# Reading a nanobody interface on a Uma2 family endonuclease

The starting design is a 125-residue nanobody with no reliably modelled position on its target, a Uma2 family endonuclease from Streptomyces (possibly just one domain). All structures and binding effects here are computed rather than measured, and may be mistaken.

Target: MTLAQWAYAAAEVPVYFIADPHAGRCRVFTHPQDGAYKRDLTVTYGEPVDLTDTVLGITLPTDEFPRD

Starting design: DVQLVESGGGLVNPGGSLRLSCAASGRTISTDTVGWFRQAPGKEREFVVAIDPNGIPLDAVSLEGRFTISRDNAKNTVYLQINSLRPEDTAVYYCASFRMRRGIVIISQGFADYWGQGTLVTVSS

In silico complex, binder last:
């Protein structure tokens, strides 16, 4: 890992999920800026989360997240 | 051995305030996300609020501004200030730590790396 990659990785957590199995949904936080997450989505369990515009660059399935 | 120890619970009147602490030992939690969960009698443990390594709070659903989370990395400790306490806030409050896996942090009781023993908050009715 280059020094630049190290500094970049150490400075950010790219994606947070708050899972709510009772409601069958999760909240997804990305793009931290100015003390807040600027992207804040609610996603239904079983629906994929589009993270292609983040440093992860993927679509993430939610079917393995904890359920009630 | 990693240990999270909650403190600051107690009996309080409605409208009162409490500050809970979650002190860590055996591991520096400055790069972890730390969350608070609570479990009322006869209910399942539920998420309250978390704080990321940069001090940005992450709340699940509306908390009406009554819960304020903060961290003091020099003391390896996370705090939860609970204001305007209501009888429905009565619960055992647990802290939990979460590490990043493949660029993702999942804040759920099934994904916590470490749990504390809990501290009881009782709000008189």
């Amino acid at each position: 890992m280059t020094l630049a990659q190290w500094a970049y990785a150490a400075a950010e957590v790219p994606v947070y999920f708050i899972a709510d199995p009772h409601a069958g949904r999760c909240r997804v936080f990305t793009h931290p800026q100015d003390g807040a997450y600027k992207r804040d989505l609610t996603v239904t369990y079983g629906e994929p989360v589009d993270l292609t515009d983040t440093v992860l660059g993927i679509t993430l399935p939610t079917d393995e997240f904890p359920r009630d | 051995d990693v240990q999270l120890v909650e403190s600051g619970g107690g009996l309080v009147n409605p409208g009162g305030s409490l500050r809970l602490s979650c002190a860590a030992s055996g591991r520096t939690i400055s790069t972890d996300t730390v969350g608070w969960f609570r479990q009322a009698p006869g209910k399942e443990r539920e998420f309250v609020v978390a704080i990321d390594p940069n001090g940005i709070p992450l709340d699940a659903v509306s908390l009406e501004g009554r819960f304020t989370i903060s961290r003091d990395n020099a003391k390896n400790t996370v705090y939860l200030q609970i204001n305007s306490l209501r009888p429905e806030d009565t619960a055992v409050y647990y802290c939990a730590s979460f590490r990043m896996r493949r660029g993702i942090v999942i804040i759920s009781q099934g994904f916590a790396d470490y749990w504390g023993q809990g501290t009881l908050v009782t709000v008189s009715s």

Numbering runs sequentially along each chain. Every change is to the nanobody, and each mutant is built on and compared with the working design, the best so far.

## 1. D52E + N54Y + G103A

D52 and N54 lie in CDR2 and G103 in CDR3, none with a known partner. True or false: these changes are predicted to cost binding.

True. The mutant has no dependable pose, and none of the three changes can be singled out.

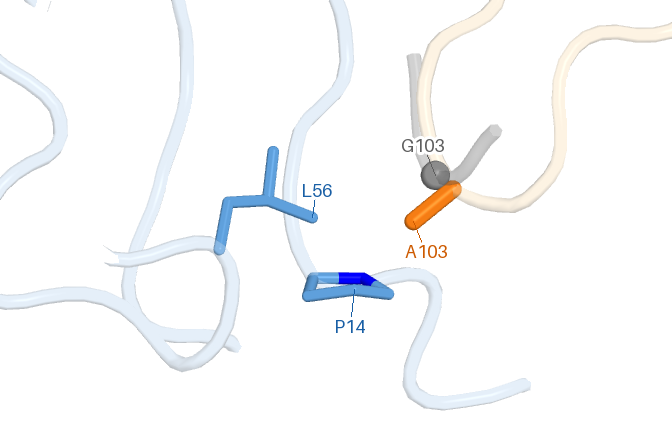
G103A is shown near target P14 and L56, with the old side chain gray, the new one orange and target residues blue. Throughout, dashed lines are the polar contacts of just the one model drawn; the description keeps to bonds found in a majority of the models.

## 2. T33I + D59W + F111W

These changes enlarge one unplaced residue each in CDR1, CDR2 and CDR3. Is the nanobody expected to become less sticky?

Yes, less sticky in the model. The added hydrophobic surface finds no settled site.

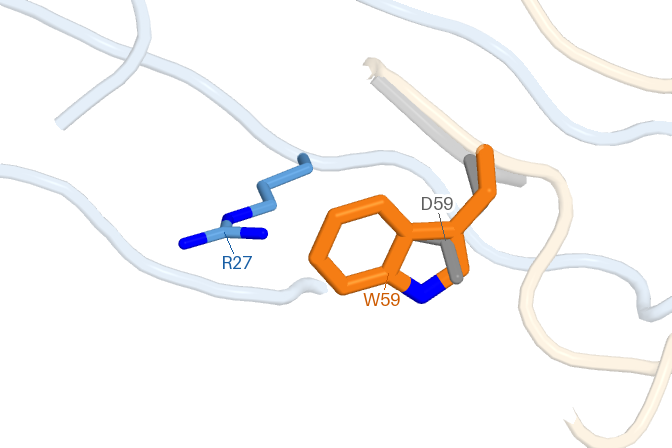
D59W appears with target R27, the old binder overlaid on the new pose.

## 3. I107F + F111W

Both CDR3 residues, whose contacts are uncertain, become larger aromatics. A colleague expects poorer predicted binding; do you agree?

The prediction sides with your colleague. F111W features in both this loss and the previous one, but never alone, so its share is unknown.

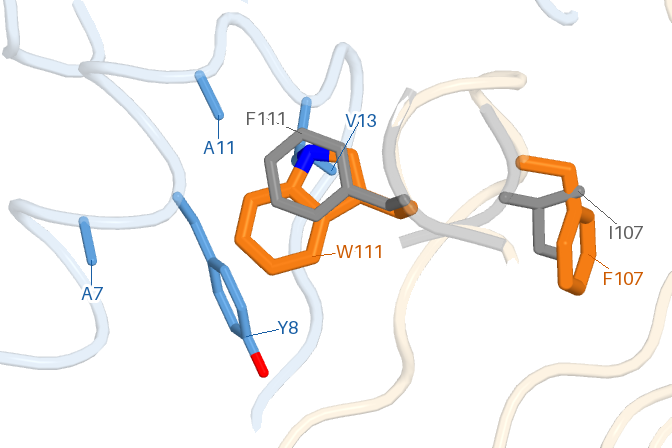
I107F + F111W appears with target A7, Y8, A11 and V13, the old binder overlaid on the new pose.

## 4. L58W + V105M

Neither L58 in CDR2 nor V105 in CDR3 has an established contact. With bulkier replacements, would you call the modelled binder stronger or weaker?

Weaker. Its placement stays uncertain, leaving no contacts to explain why.

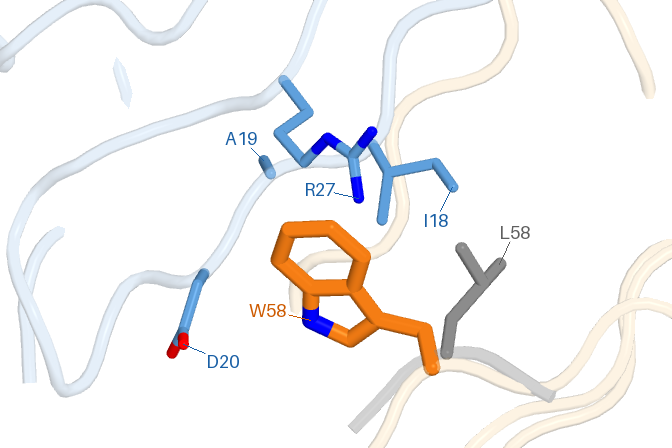
L58W appears with target I18, A19, D20 and R27, the old binder overlaid on the new pose.

## 5. P53A + I107S

This pair removes a rigid CDR2 proline and makes a CDR3 isoleucine polar, both without known partners. Is predicted binding tighter or looser?

Looser, with no trustworthy pose. Lost loop rigidity or lost hydrophobic surface could be responsible.

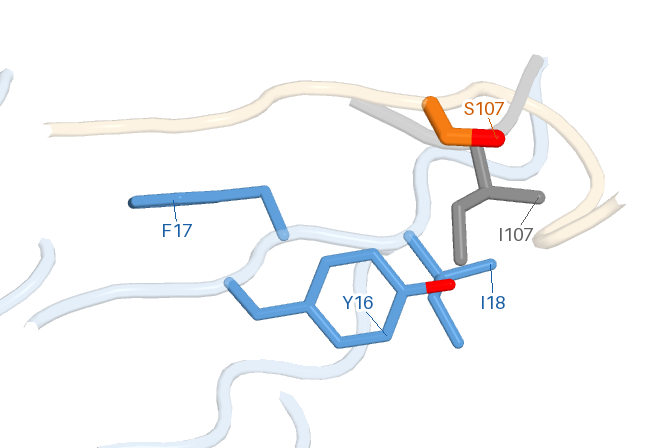
I107S is shown with target Y16, F17 and I18.

## 6. P53F + S108D + F111E

CDR2 gains an aromatic ring and CDR3 two acids, at positions whose contacts are unresolved. Is this mutant worth pursuing for predicted binding?

No, it is computed to bind worse. The target is acidic overall, so repulsion is conceivable, though no firm pose supports this.

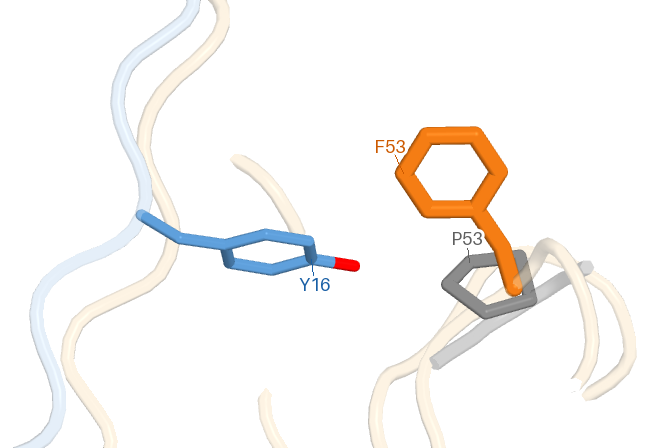
P53F appears with target Y16, the old binder overlaid on the new pose.

## 7. P53F + I56L

Both residues belong to CDR2, and neither has a defined partner. True or false: the pair costs predicted binding.

True, and the pose remains unsettled. Every mutant replacing P53 has lost ground, though always with other changes present.

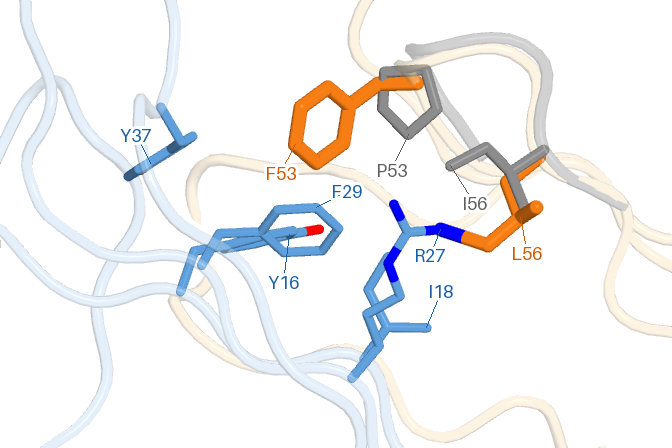
P53F + I56L appears with target Y16, I18, R27, F29 and Y37, the old binder overlaid on the new pose.

## 8. Q109T

Q109, in CDR3 with no reliable contact, becomes a shorter polar residue. Does the modelled nanobody become less sticky?

No, it is about equally sticky. The pose is still doubtful, and the working design keeps Q109.

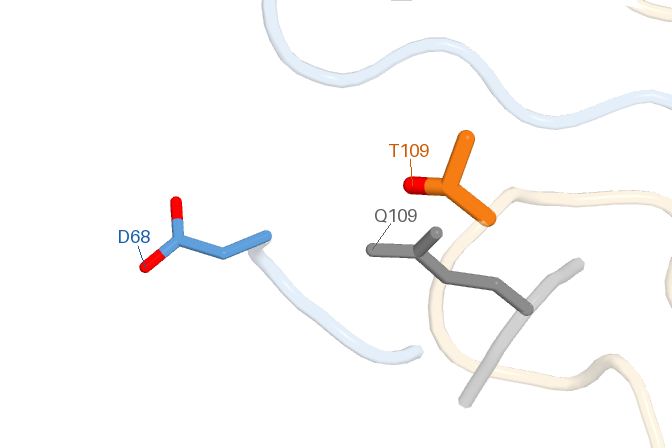
Q109T is shown with target D68.

## 9. I107T

Threonine keeps the branching of this unplaced CDR3 isoleucine but adds a hydroxyl. Your colleague expects poorer predicted binding; is that so?

Yes, and this time one change is responsible. No pose explains it, but the setbacks with serine and phenylalanine also fit a preference for a mid-sized aliphatic residue here.

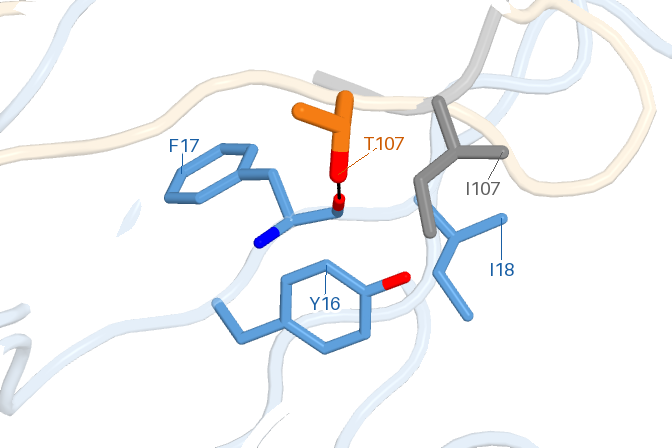
I107T is shown with target Y16, F17 and I18.

## 10. D52Y + I104L

An acid in CDR2 becomes aromatic and a CDR3 isoleucine becomes its isomer, neither starting with secure contacts. Is the predicted binder stronger or weaker?

Weaker, for reasons the uncertain pose cannot reveal. The starting sequence remains the working design.

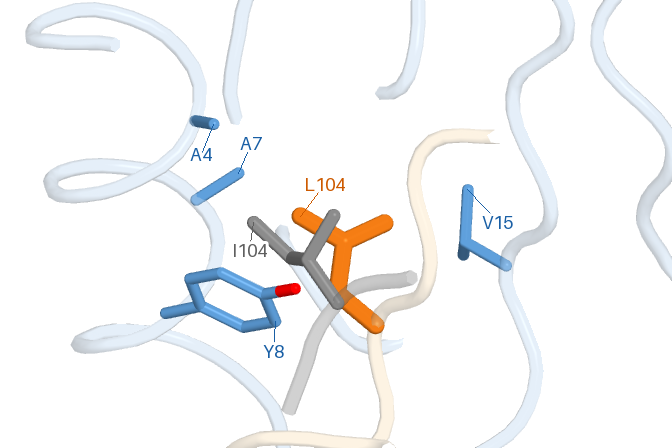
I104L appears with target A4, A7, Y8 and V15, the old binder overlaid on the new pose.

## 11. G110T

G110 in CDR3 has no side chain and no known partner. Is binding modelled as tighter or looser with threonine?

Tighter. A credible pose emerges, with T110 against P66 near the target's C-terminus. That small contact may help, as may the stiffening that comes from replacing glycine. G110T enters the working design.

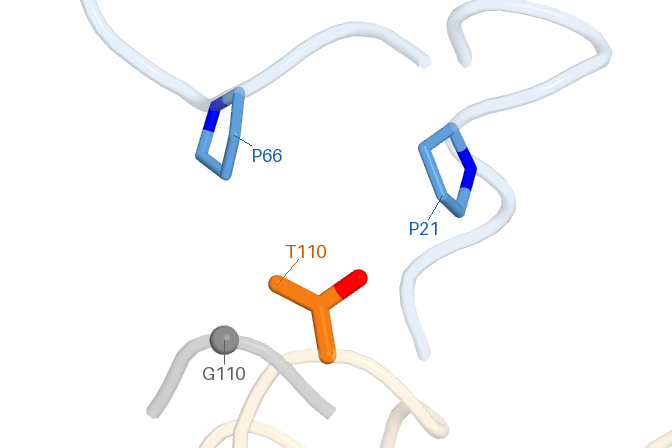
G110T is shown with target P21 and P66.

## 12. D52S + N54R

In CDR2, D52 rests against target Y16 and hydrogen-bonds to Y37, while N54 makes no lasting contact. Is this pair worth pursuing for predicted binding?

Yes, it is computed to bind far better, and both changes are kept. S52 stays against target Y16 and hydrogen-bonds to E12. R54 bonds to the backbone of target A10 and lies along A11 and E12.

Nanobody P53 and M100 gain contact with target V13, and I56 with E12, while M100 leaves target P14 and I104 leaves F17. Removing an acid and adding a base near target E12 plausibly helps, but the two effects are not separated.

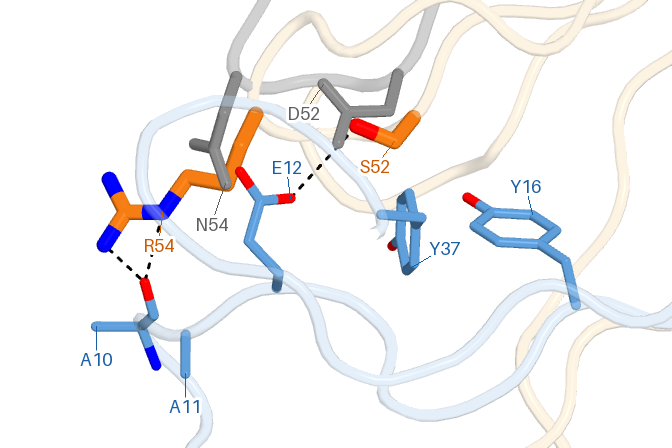
D52S + N54R is shown with target A10, A11, E12, Y16 and Y37.

## 13. S52N

S52 in CDR2 bonds to target E12 and touches Y16. True or false: asparagine here costs predicted binding.

True, by a large margin, and the pose becomes unreliable. Serine's short hydroxyl may fit this arrangement particularly well. Size alone is an incomplete explanation, since the similarly sized aspartate allowed a pose earlier.

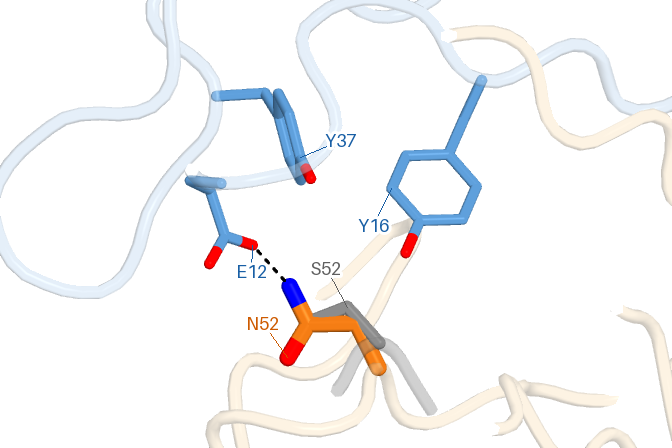
S52N is shown with target E12, Y16 and Y37.

## 14. I56V + R102H + S108K

I56 in CDR2 contacts target E12, G35, A36 and Y37. In CDR3, R102 grazes target L56, while S108 touches P66 and bonds to D68. Does the modelled nanobody become less sticky?

Yes, much less. V56 retains only target G35 and Y37, and H102 brushes Y8 and L56. K108 meets target A19 and bonds to the P66 backbone.

Nanobody I104 regains target F17, but I106 loses P66, and Q109 loses its packing and backbone bond with D68. Thinner CDR2 packing and a looser hold on the target's tail could both contribute.

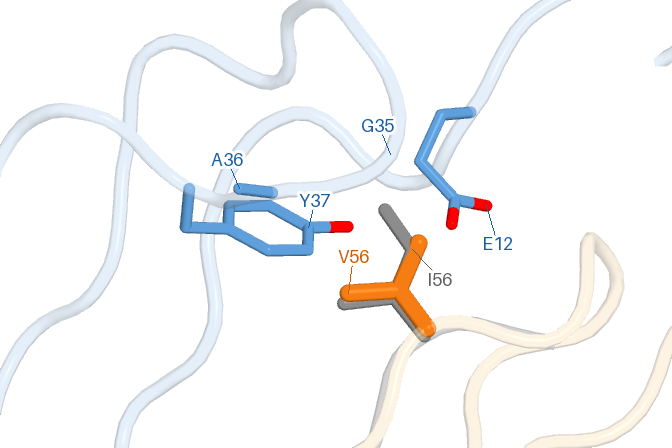
I56V is shown with target E12, G35, A36 and Y37.

## 15. S52G + V105L

S52 contacts target E12 and Y16. V105 in CDR3 lies against target V13 and Y16 and pairs its backbone with V15 and F17. Your colleague expects poorer predicted binding; do you agree?

The model agrees, and the drop is large. G52 only skims target E12 and Y16, whereas L105 preserves valine's contacts. Nanobody S108 loses its bond to target D68, and Q109 its packing there. Losing the serine seems the likelier cause, though leucine is not tested alone.

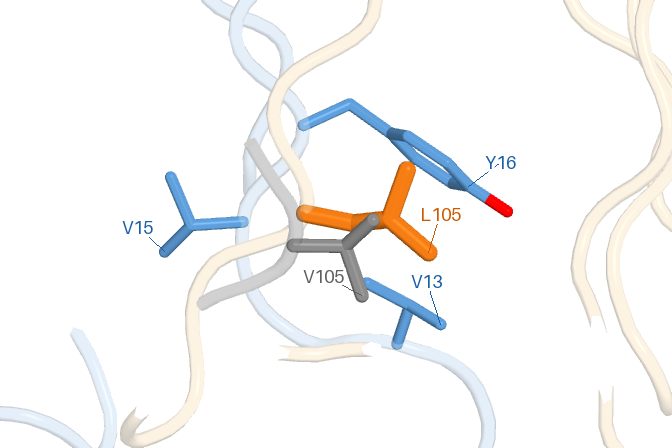
V105L is shown with target V13, V15 and Y16.

## 16. R54I + R101H + T110H

R54 in CDR2 bonds to the target's A10 backbone and contacts A11 and E12. In CDR3, R101 has no steady partner and T110 only brushes target P66 and D68. Is the predicted binder stronger or weaker?

Stronger, and all three changes are kept. I54 rests on Y8 in the target's helix, and H101 remains without a stable contact. H110 lies against target P21, P66 and D68, hydrogen-bonding to D68.

Framework E44 now meets target H22, I104 regains F17, and Q109 gains a bond to D68. Nanobody I106 and S108 release target P66, and S108 loses its D68 bond. Histidine's fuller fit and isoleucine's hydrophobic contact may outweigh these losses, but neither is isolated.

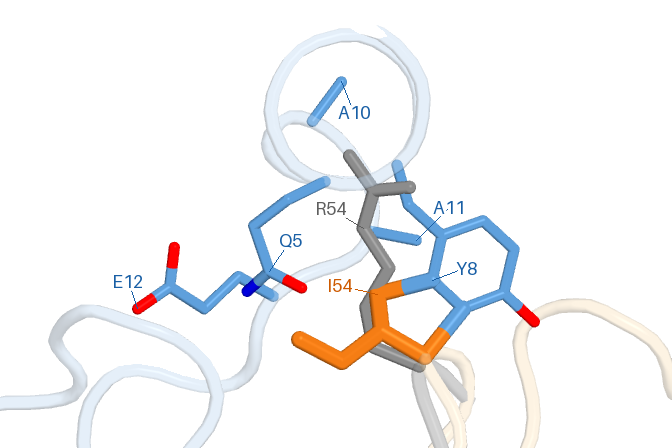
R54I is shown with target Q5, Y8, A10, A11 and E12.

## What the target favors

The best design overall carries D52S + N54I + R101H + G110H. It has a confidently modelled interface and far better predicted binding than the start.

Final design: DVQLVESGGGLVNPGGSLRLSCAASGRTISTDTVGWFRQAPGKEREFVVAISPIGIPLDAVSLEGRFTISRDNAKNTVYLQINSLRPEDTAVYYCASFRMHRGIVIISQHFADYWGQGTLVTVSS

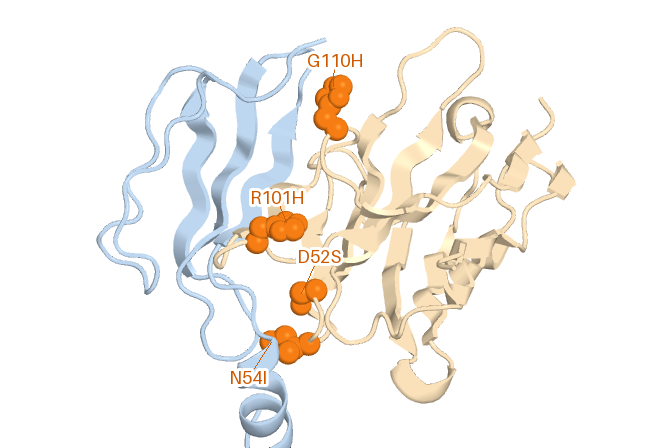
The whole final complex shows the target in pale blue and the binder in pale orange, with side chains that differ from the start as orange spheres.

The predictions favor a CDR3 that pairs with the target's strand, through backbone bonds from G103, V105 and I107 to target V15, F17 and A19. Aliphatic side chains cover the surrounding hydrophobic surface: I104 reaches target V15, F17, L56 and L60, V105 meets V13 and Y16, I106 meets F17 and F65, and I107 meets Y16 and I18.

Target Y16 is a hub, also touched by nanobody S52 and L58 and hydrogen-bonded by T33. Serine is the favored residue at 52, even though its bond to target E12 is absent from the final model. Nearby, nonpolar P53, I54 and I56 cover target A11 and V13, Y8, and G35 and Y37, respectively.

At the target's tail, the models favor hydrogen-bond donors for D68, supplied by Q109 and H110, and rings against P66, supplied by H110 and F111. They argue against asparagine at 52, threonine at 107 and glycine at 110. Glycine at 52, replacing P53, adding tryptophans and putting acids in CDR3 also look unfavorable, although these appear only in combination with other changes.